Fitting a Minibinder to a DUF4398 Protein

A tyrosine, with its broad ring and polar tip, sits partway along the helical face of our target, a DUF4398 domain-containing protein from Limnohabitans. A 90-residue minibinder lays two helices against that face. All the complexes here are modeled, and the binding outcomes are predictions drawn from them, not measurements.

Target sequence: MPMSDDHHLIETAYALHVSEHYRRASEELLHAYQRNKEANRHHEAGAYKAALHHVKLSKHHAFNAHEHLKEALVISEKISQSDASFSQRAGILGKSGLQ

Starting binder: NKLLKEWIKTIRFNIRAVREFMKLVRKQLPDPNSPEYKSIMRILKKLLRHYKKQLKALKAKYAAAGGDDDDDDDDDDDADADDDDDDDAA

Predicted starting complex, target first:
Amino acid sequence: MPMSDDHHLIETAYALHVSEHYRRASEELLHAYQRNKEANRHHEAGAYKAALHHVKLSKHHAFNAHEHLKEALVISEKISQSDASFSQRAGILGKSGLQ
Amino acid sequence: NKLLKEWIKTIRFNIRAVREFMKLVRKQLPDPNSPEYKSIMRILKKLLRHYKKQLKALKAKYAAAGGDDDDDDDDDDDADADDDDDDDAA
């Protein structure tokens, strides 16, 4: 029955997917930052072609982060809609946390 | 100059991604005192600070090279981000 183990497993799976997307988005944004640092190093050394390469990689990482955030939003809206009547607490989203 | 301009656009895109992440966190974690909210927001505020530093430095390089891409679209609505760990050493 939906309020038994299956319902809990579905909500837990949604929360795990949201947490994973947050983690991936954080990693991509960190990588984007690191690529900007590499681009700066190459630019200071006059290696402008290499600097541009890292700038493009930074943009790619930020785009990937944005895609993860969009997926997390879709999943989170599904969770909110299922208990939008204030029937459940939002504690599931905080179980694993974003590590 | 074309490299610097492309780079500035990329960092602005990165900043937008962080700000959208912060909006999502505020929407999904309604209790701002929860450990989950604080942990995620701390990471995002740190990244936002780092990107803003990079953007400021890059705008200075661009201006020194004769560029004039000097719009102030980077004023953020997350002024209540209260980045208390701010790197005031800047």

Each variant mutates the incumbent, the best binder so far, and is compared with it.

Is it correct to say that L3R/E36D outperforms the incumbent in predicted binding? No, it is predicted to underperform. Binder Leu3, near the start of the first helix, packs against target Tyr48, Ala51 and Leu52, while binder Glu36 has no steady partner. A charged arginine plausibly suits that nonpolar patch poorly, but the variant cannot be placed reliably, and neither mutation is tested alone.

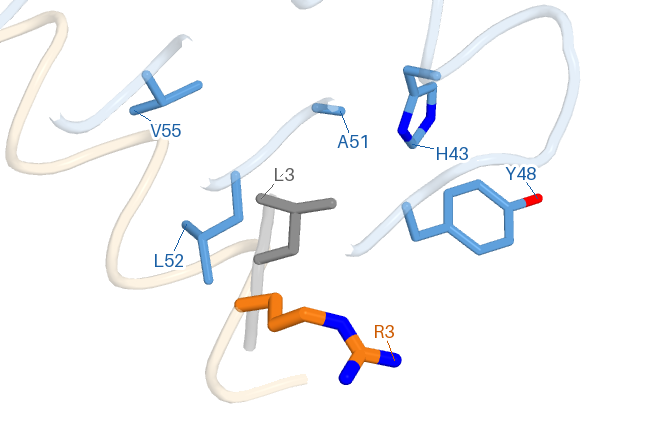
L3R near target Tyr48, Ala51 and Leu52, with the old side chain gray, the new one orange and target residues blue. The close-ups each come from a single predicted structure, whose polar contacts are dashed; only those that persist from model to model count as bonds in the text.

Is D73G likely to harm binding? No, it is likely neutral. This binder loop position makes no lasting target contact as either aspartate or glycine.

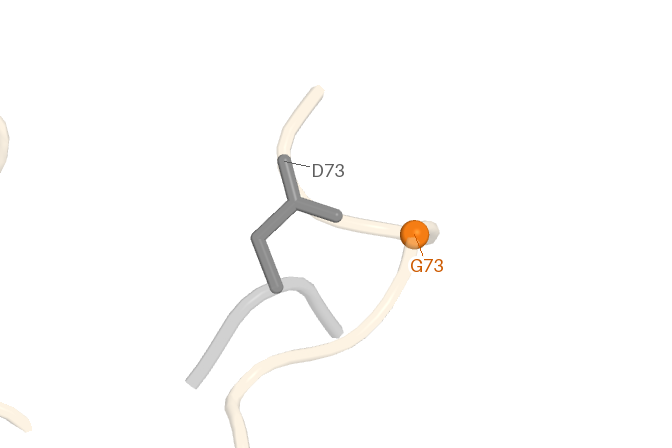
D73G, with the old binder laid onto the new pose and no target residue close enough to draw.

Is it true, as a colleague thinks, that F13L should bind more poorly than the incumbent? No, predicted binding is comparable. On the binder's first helix, Phe13 rests on target Ala62 and Phe63, whereas leucine leans on target Lys59. The lysine's hydrocarbon stem may offer compensating packing.

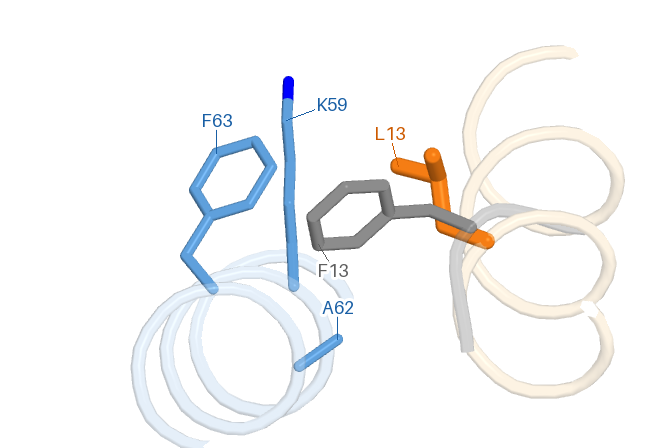
F13L beside target Lys59, Ala62 and Phe63.

Does F13Y/H50L cost anything in predicted binding? No, it brings a large predicted gain and becomes the incumbent. Binder Tyr13 keeps the phenylalanine's partners, target Ala62 and Phe63, and on the binder's second helix Leu50 replaces histidine against target Tyr33. Leucine may make a better nonpolar cover for that ring, but the unchanged contacts neither explain the gain nor assign the credit.

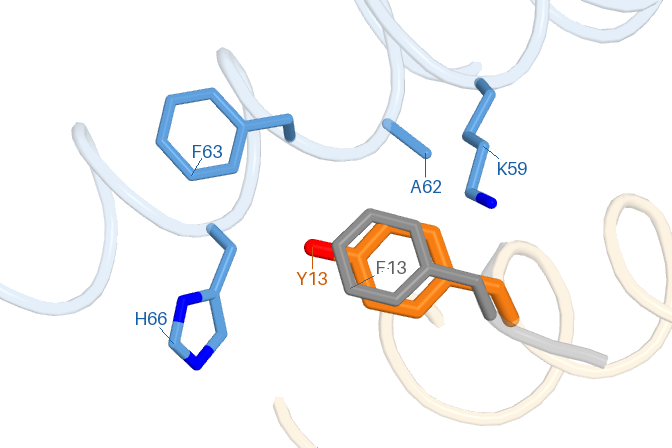
F13Y beside target Lys59, Ala62, Phe63 and His66.

Which should bind more strongly, N14Y/F21I or the incumbent? The incumbent, by a wide predicted margin. Binder Tyr14 keeps the asparagine's hydrogen bond to target Ser58 and adds backbone bonds and packing nearby, but binder Tyr13 loses its partners. Binder Phe21 spans target Tyr22, Ala25, Ser26 and Leu69, while isoleucine reaches only Leu69. Crowding at 14, lost coverage at 21, or both could be responsible.

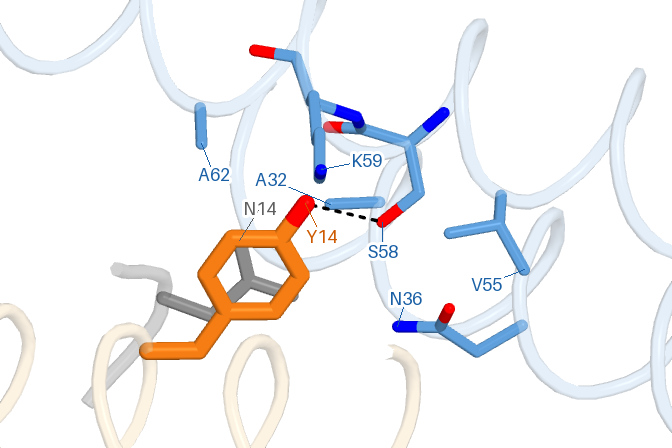
N14Y among target Asn36, Val55, Ser58, Lys59 and Ala62.

Would it be correct to expect K9R/Y51F to outperform the incumbent? Yes, it is predicted to bind better, and both mutations carry forward. Binder position 9 has no steady contact either way. At binder position 51, removing the hydroxyl gives up hydrogen bonds to the backbone of target Leu29 and Tyr33, and the ring now packs on Ala32 as well as Tyr33. Nonpolar packing may be worth more here, although a contribution from Arg9 cannot be excluded.

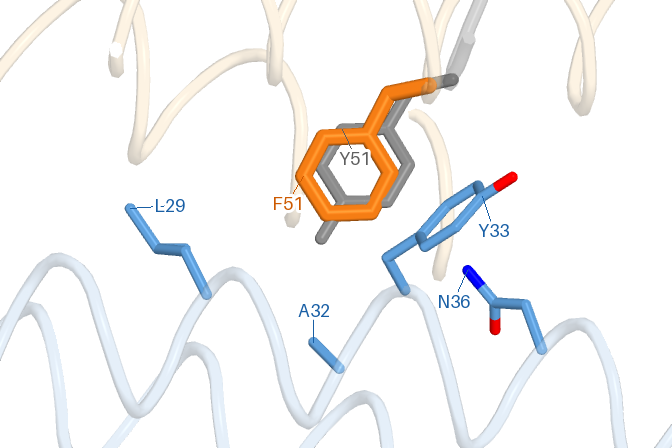
Y51F beside target Leu29, Ala32, Tyr33 and Asn36.

Is L3A likely to be harmful? Yes, it is predicted to weaken binding greatly. Binder Leu3 lies against target Tyr48 and Leu52, and alanine's methyl group holds on to neither. Together with the earlier arginine variant, this suggests a need for nonpolar bulk.

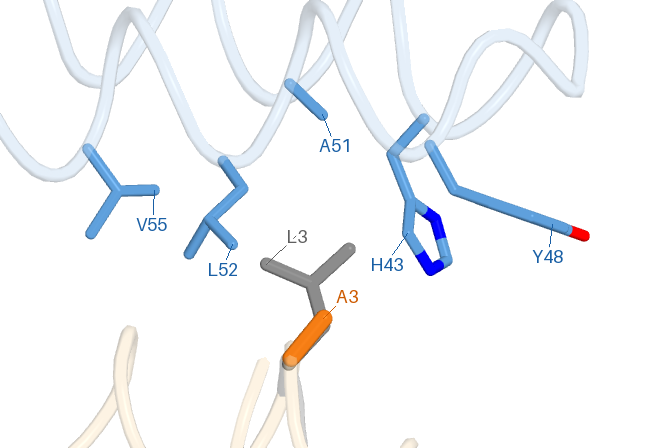
L3A near target Tyr48, Ala51 and Leu52.

A colleague expects L50I to bind more poorly than the incumbent; do the predictions agree? Yes, it is predicted to be weaker. Both side chains touch target Tyr33, but with isoleucine, binder Leu47 loses contact with target Leu30. Branching close to the backbone may disturb the packing a helical turn away.

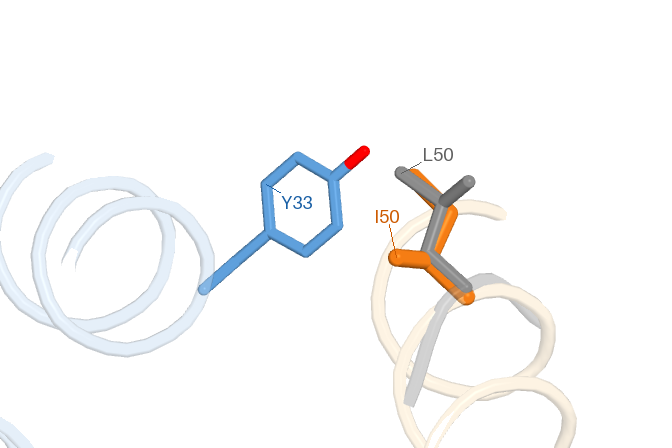
L50I against target Tyr33.

Should we expect A17L to cost any binding? No, predicted binding holds level, and the incumbent stays. Binder Ala17 only grazes the target, whereas leucine packs on target Leu29, Ala62 and His66. Binder Phe21 and Phe51 also gain Leu29, and binder Tyr13 hydrogen-bonds to His66. However, Tyr13 leaves target Phe63 and binder Thr10 leaves target Val55, so gains and losses may cancel.

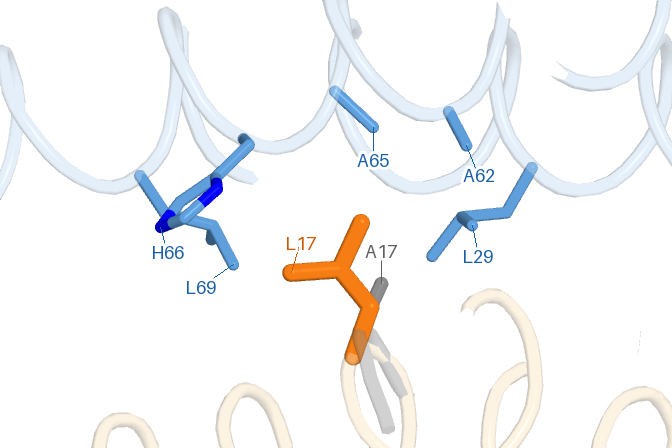
A17L among target Leu29, Ala62, His66 and Leu69.

How does L4I/V18Q rank against the incumbent? It is predicted to bind far more weakly. Binder Leu4 packs on target His43, which isoleucine merely brushes. Binder Gln18 still meets target Leu29, but sets a polar amide where valine offered hydrocarbon. Either change could hurt, and binder Ile11 also loses target Asn36.

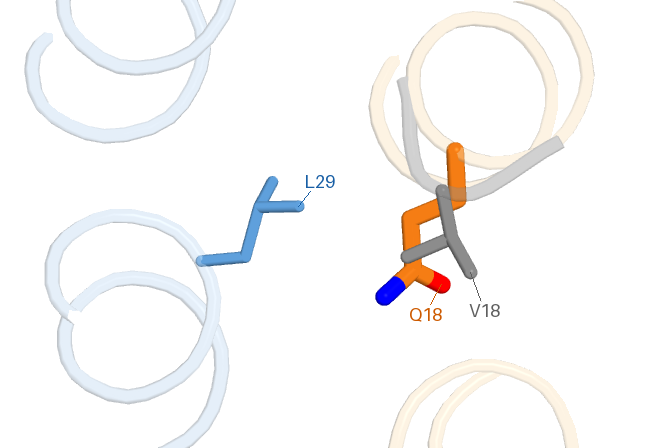
V18Q beside target Leu29.

Is it correct that W7N/I11N beats the incumbent in predicted binding? No, it falls far short. Binder Trp7 covers target Ala39, Asn40, His43 and Val55, and binder Ile11 packs on target Asn36. Small polar asparagines probably cannot replace that surface, though no dependable pose emerges to show what they do.

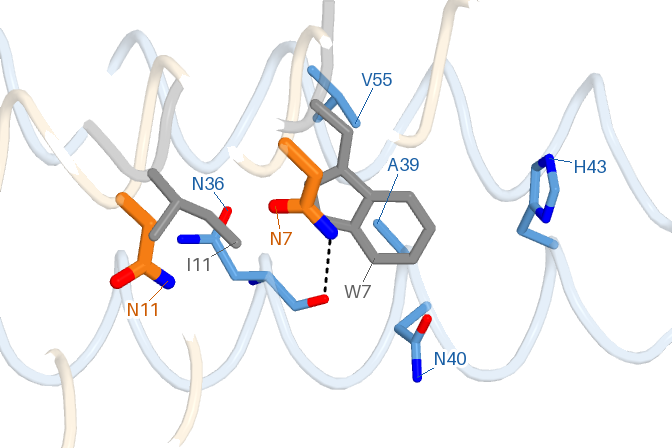
W7N/I11N near target Asn36, Ala39, Asn40, His43 and Val55.

Is W7F/Q54H likely to harm binding? Yes, the predicted loss is large. Phenylalanine offers a smaller ring than binder Trp7, and histidine may not reproduce binder Gln54's packing on target Tyr33 and hydrogen bond to target Asn36. The variant's placement is uncertain, so both explanations remain conjecture.

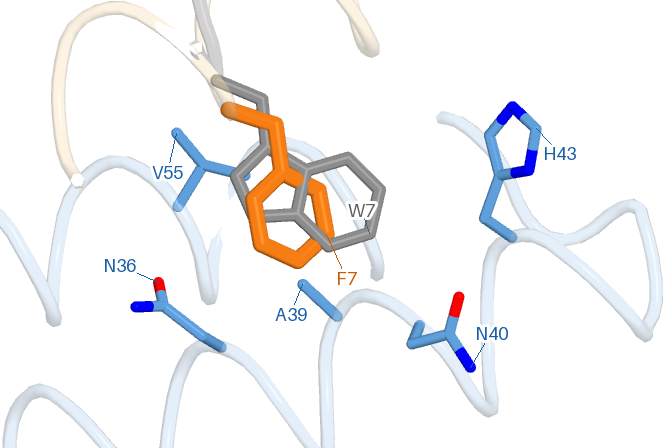
W7F near target Ala39, Asn40, His43 and Val55, with the variant laid onto the earlier design's pose.

Is a colleague justified in expecting weaker binding from N14D/F21D? Yes, it is predicted to be much weaker. Binder Asp14 gives up the hydrogen bond to target Ser58 and rests on Lys59. Binder Asp21 bonds to target His66 and keeps Leu69 but abandons Tyr22, Ala25 and Ser26. The binder shifts, loosening contacts of its Leu3, Leu4 and Trp7. A carboxylate seems a poor substitute for a broad ring, though both mutations may contribute.

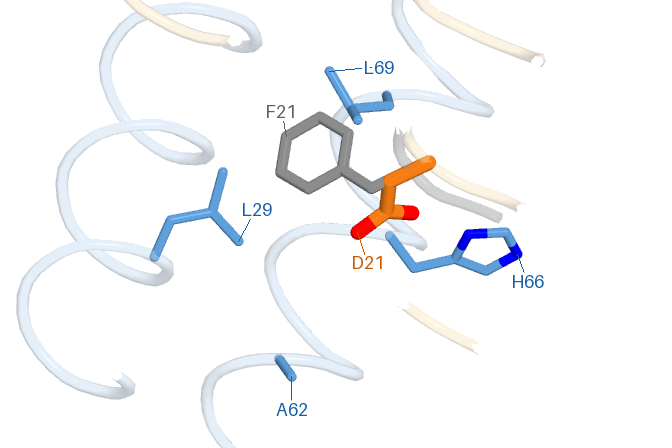
F21D near target Leu29, His66 and Leu69, with the old binder laid onto the new pose.

Does A17V cost us any predicted binding? No, it gains, and becomes the incumbent. Where binder Ala17 hardly reaches the target, valine packs on target Leu29 and His66, and binder Phe21 picks up Leu29 too. Unlike leucine, valine displaces no neighboring contacts, which suggests a gap best filled by a modest side chain.

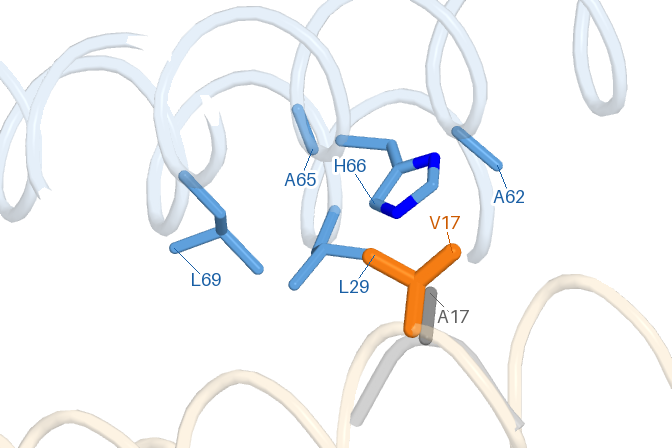
A17V among target Leu29, Ala62, His66 and Leu69.

Between W7L/F21L and the incumbent, which is predicted to bind more strongly? The incumbent, by far. Binder Leu7 keeps target Ala39 and Val55 and meets Asn36, but loses Asn40 and His43. Binder Leu21 retains only target Ala25 and Leu69, and binder Asn14's bond to target Ser58 disappears. Nonpolar character apparently cannot replace ring area at one or both positions.

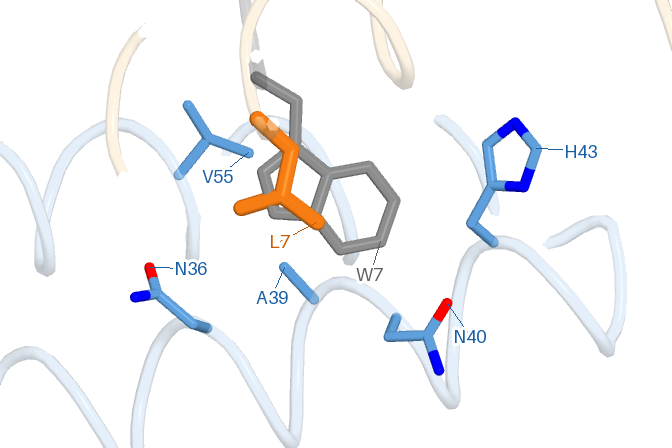
W7L among target Asn36, Ala39, Asn40, His43 and Val55.

Is it correct to predict that V18A/D78Y outperforms the incumbent? No, the two are predicted to be on par, so neither mutation is kept. Binder Ala18 only skims target Leu29, which binder Phe21 also lets go, and position 78 in the binder's third helix has no steady contact either way. Valine's packing at 18 appears dispensable in this pairing.

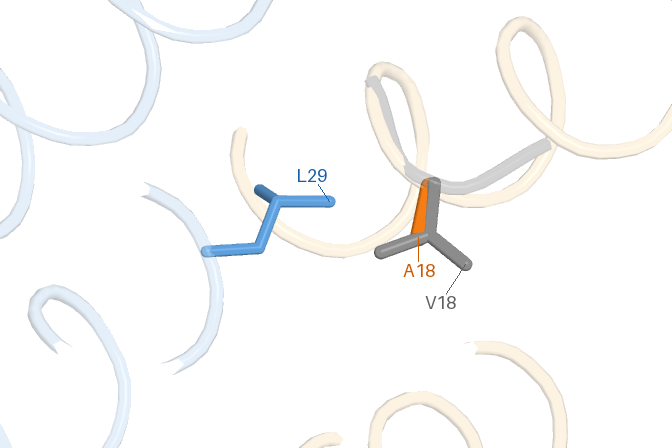
V18A beside target Leu29.

Is D74A likely to be harmful? No, the prediction is neutral. Neither side chain at this binder loop position engages the target steadily, so removing the charge probably changes little at the interface.

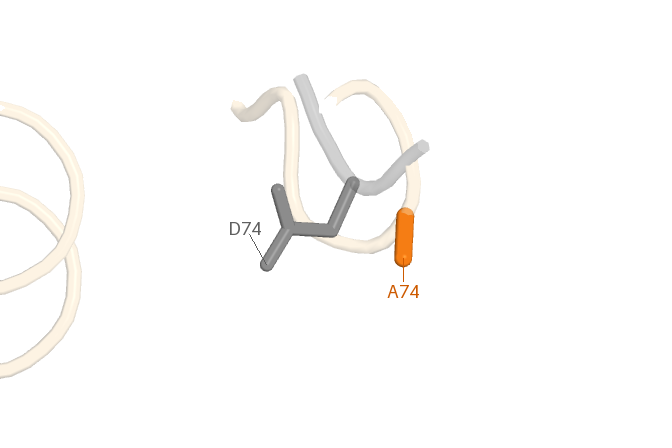
D74A, with no target residue close enough to draw.

Is it true, as a colleague suspects, that L24F/L44K should bind more poorly? Yes, predicted binding drops sharply. Binder Phe24 extends leucine's contact with target Leu69 to Tyr22, Ala72, Leu73 and Ser76, yet binder Phe21 loses target Ser26 and Leu29. Binder position 44 only brushes the target either way. The new ring may crowd Phe21, or lysine may unsettle the binder's own helix packing; the variant does not separate these possibilities.

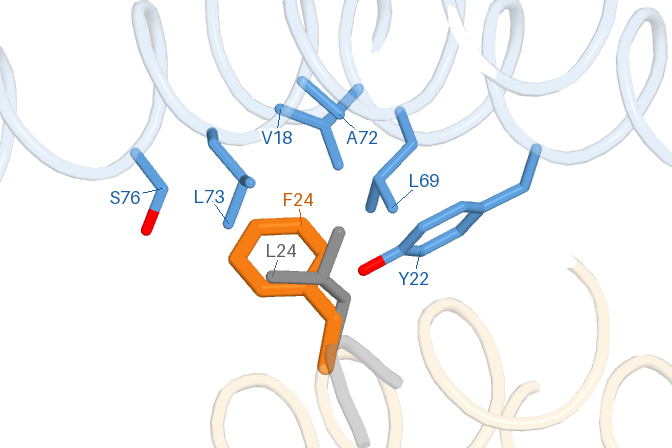
L24F among target Tyr22, Leu69, Ala72, Leu73 and Ser76.

The best design overall carries K9R/F13Y/A17V/H50L/Y51F. It is predicted to bind far better than the starting binder, with a confidently modeled interface.

Final binder: NKLLKEWIRTIRYNIRVVREFMKLVRKQLPDPNSPEYKSIMRILKKLLRLFKKQLKALKAKYAAAGGDDDDDDDDDDDADADDDDDDDAA

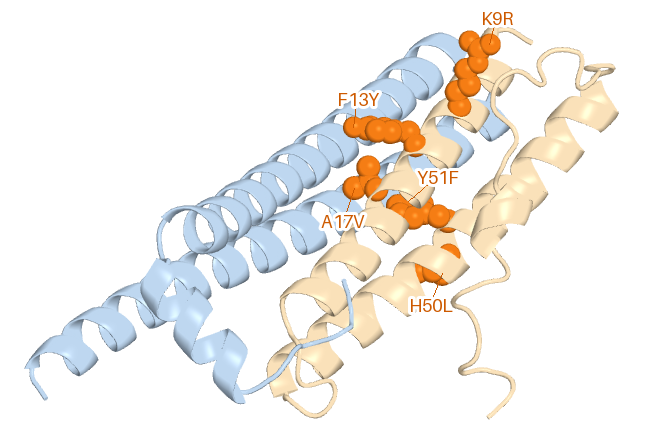
The final complex, with the target pale blue, the binder pale orange and the side chains that differ from the start as orange spheres.

The predictions favor a continuous, largely nonpolar stripe along the binder's first helix. Leu3 supplies bulk against target Tyr48 and Leu52, Trp7 covers the surface around target His43 and Val55, and Phe21 bridges target Tyr22, Leu29 and Leu69. Every variant replacing either ring is predicted to suffer badly, although each also carries another mutation. Between them, the models favor binder Tyr13 near target Phe63, Asn14 bonding to target Ser58, and a compact Val17 against target Leu29 and His66.

On the second helix, they favor surrounding target Tyr33 with binder Leu50, Phe51 and Gln54, with Gln54 also bonding to target Asn36. They argue against shrinking binder position 3, putting isoleucine at 50, and combinations that make the nonpolar stripe polar. Extra bulk brings no predicted benefit in the variants where neighboring residues lose their hold on the target.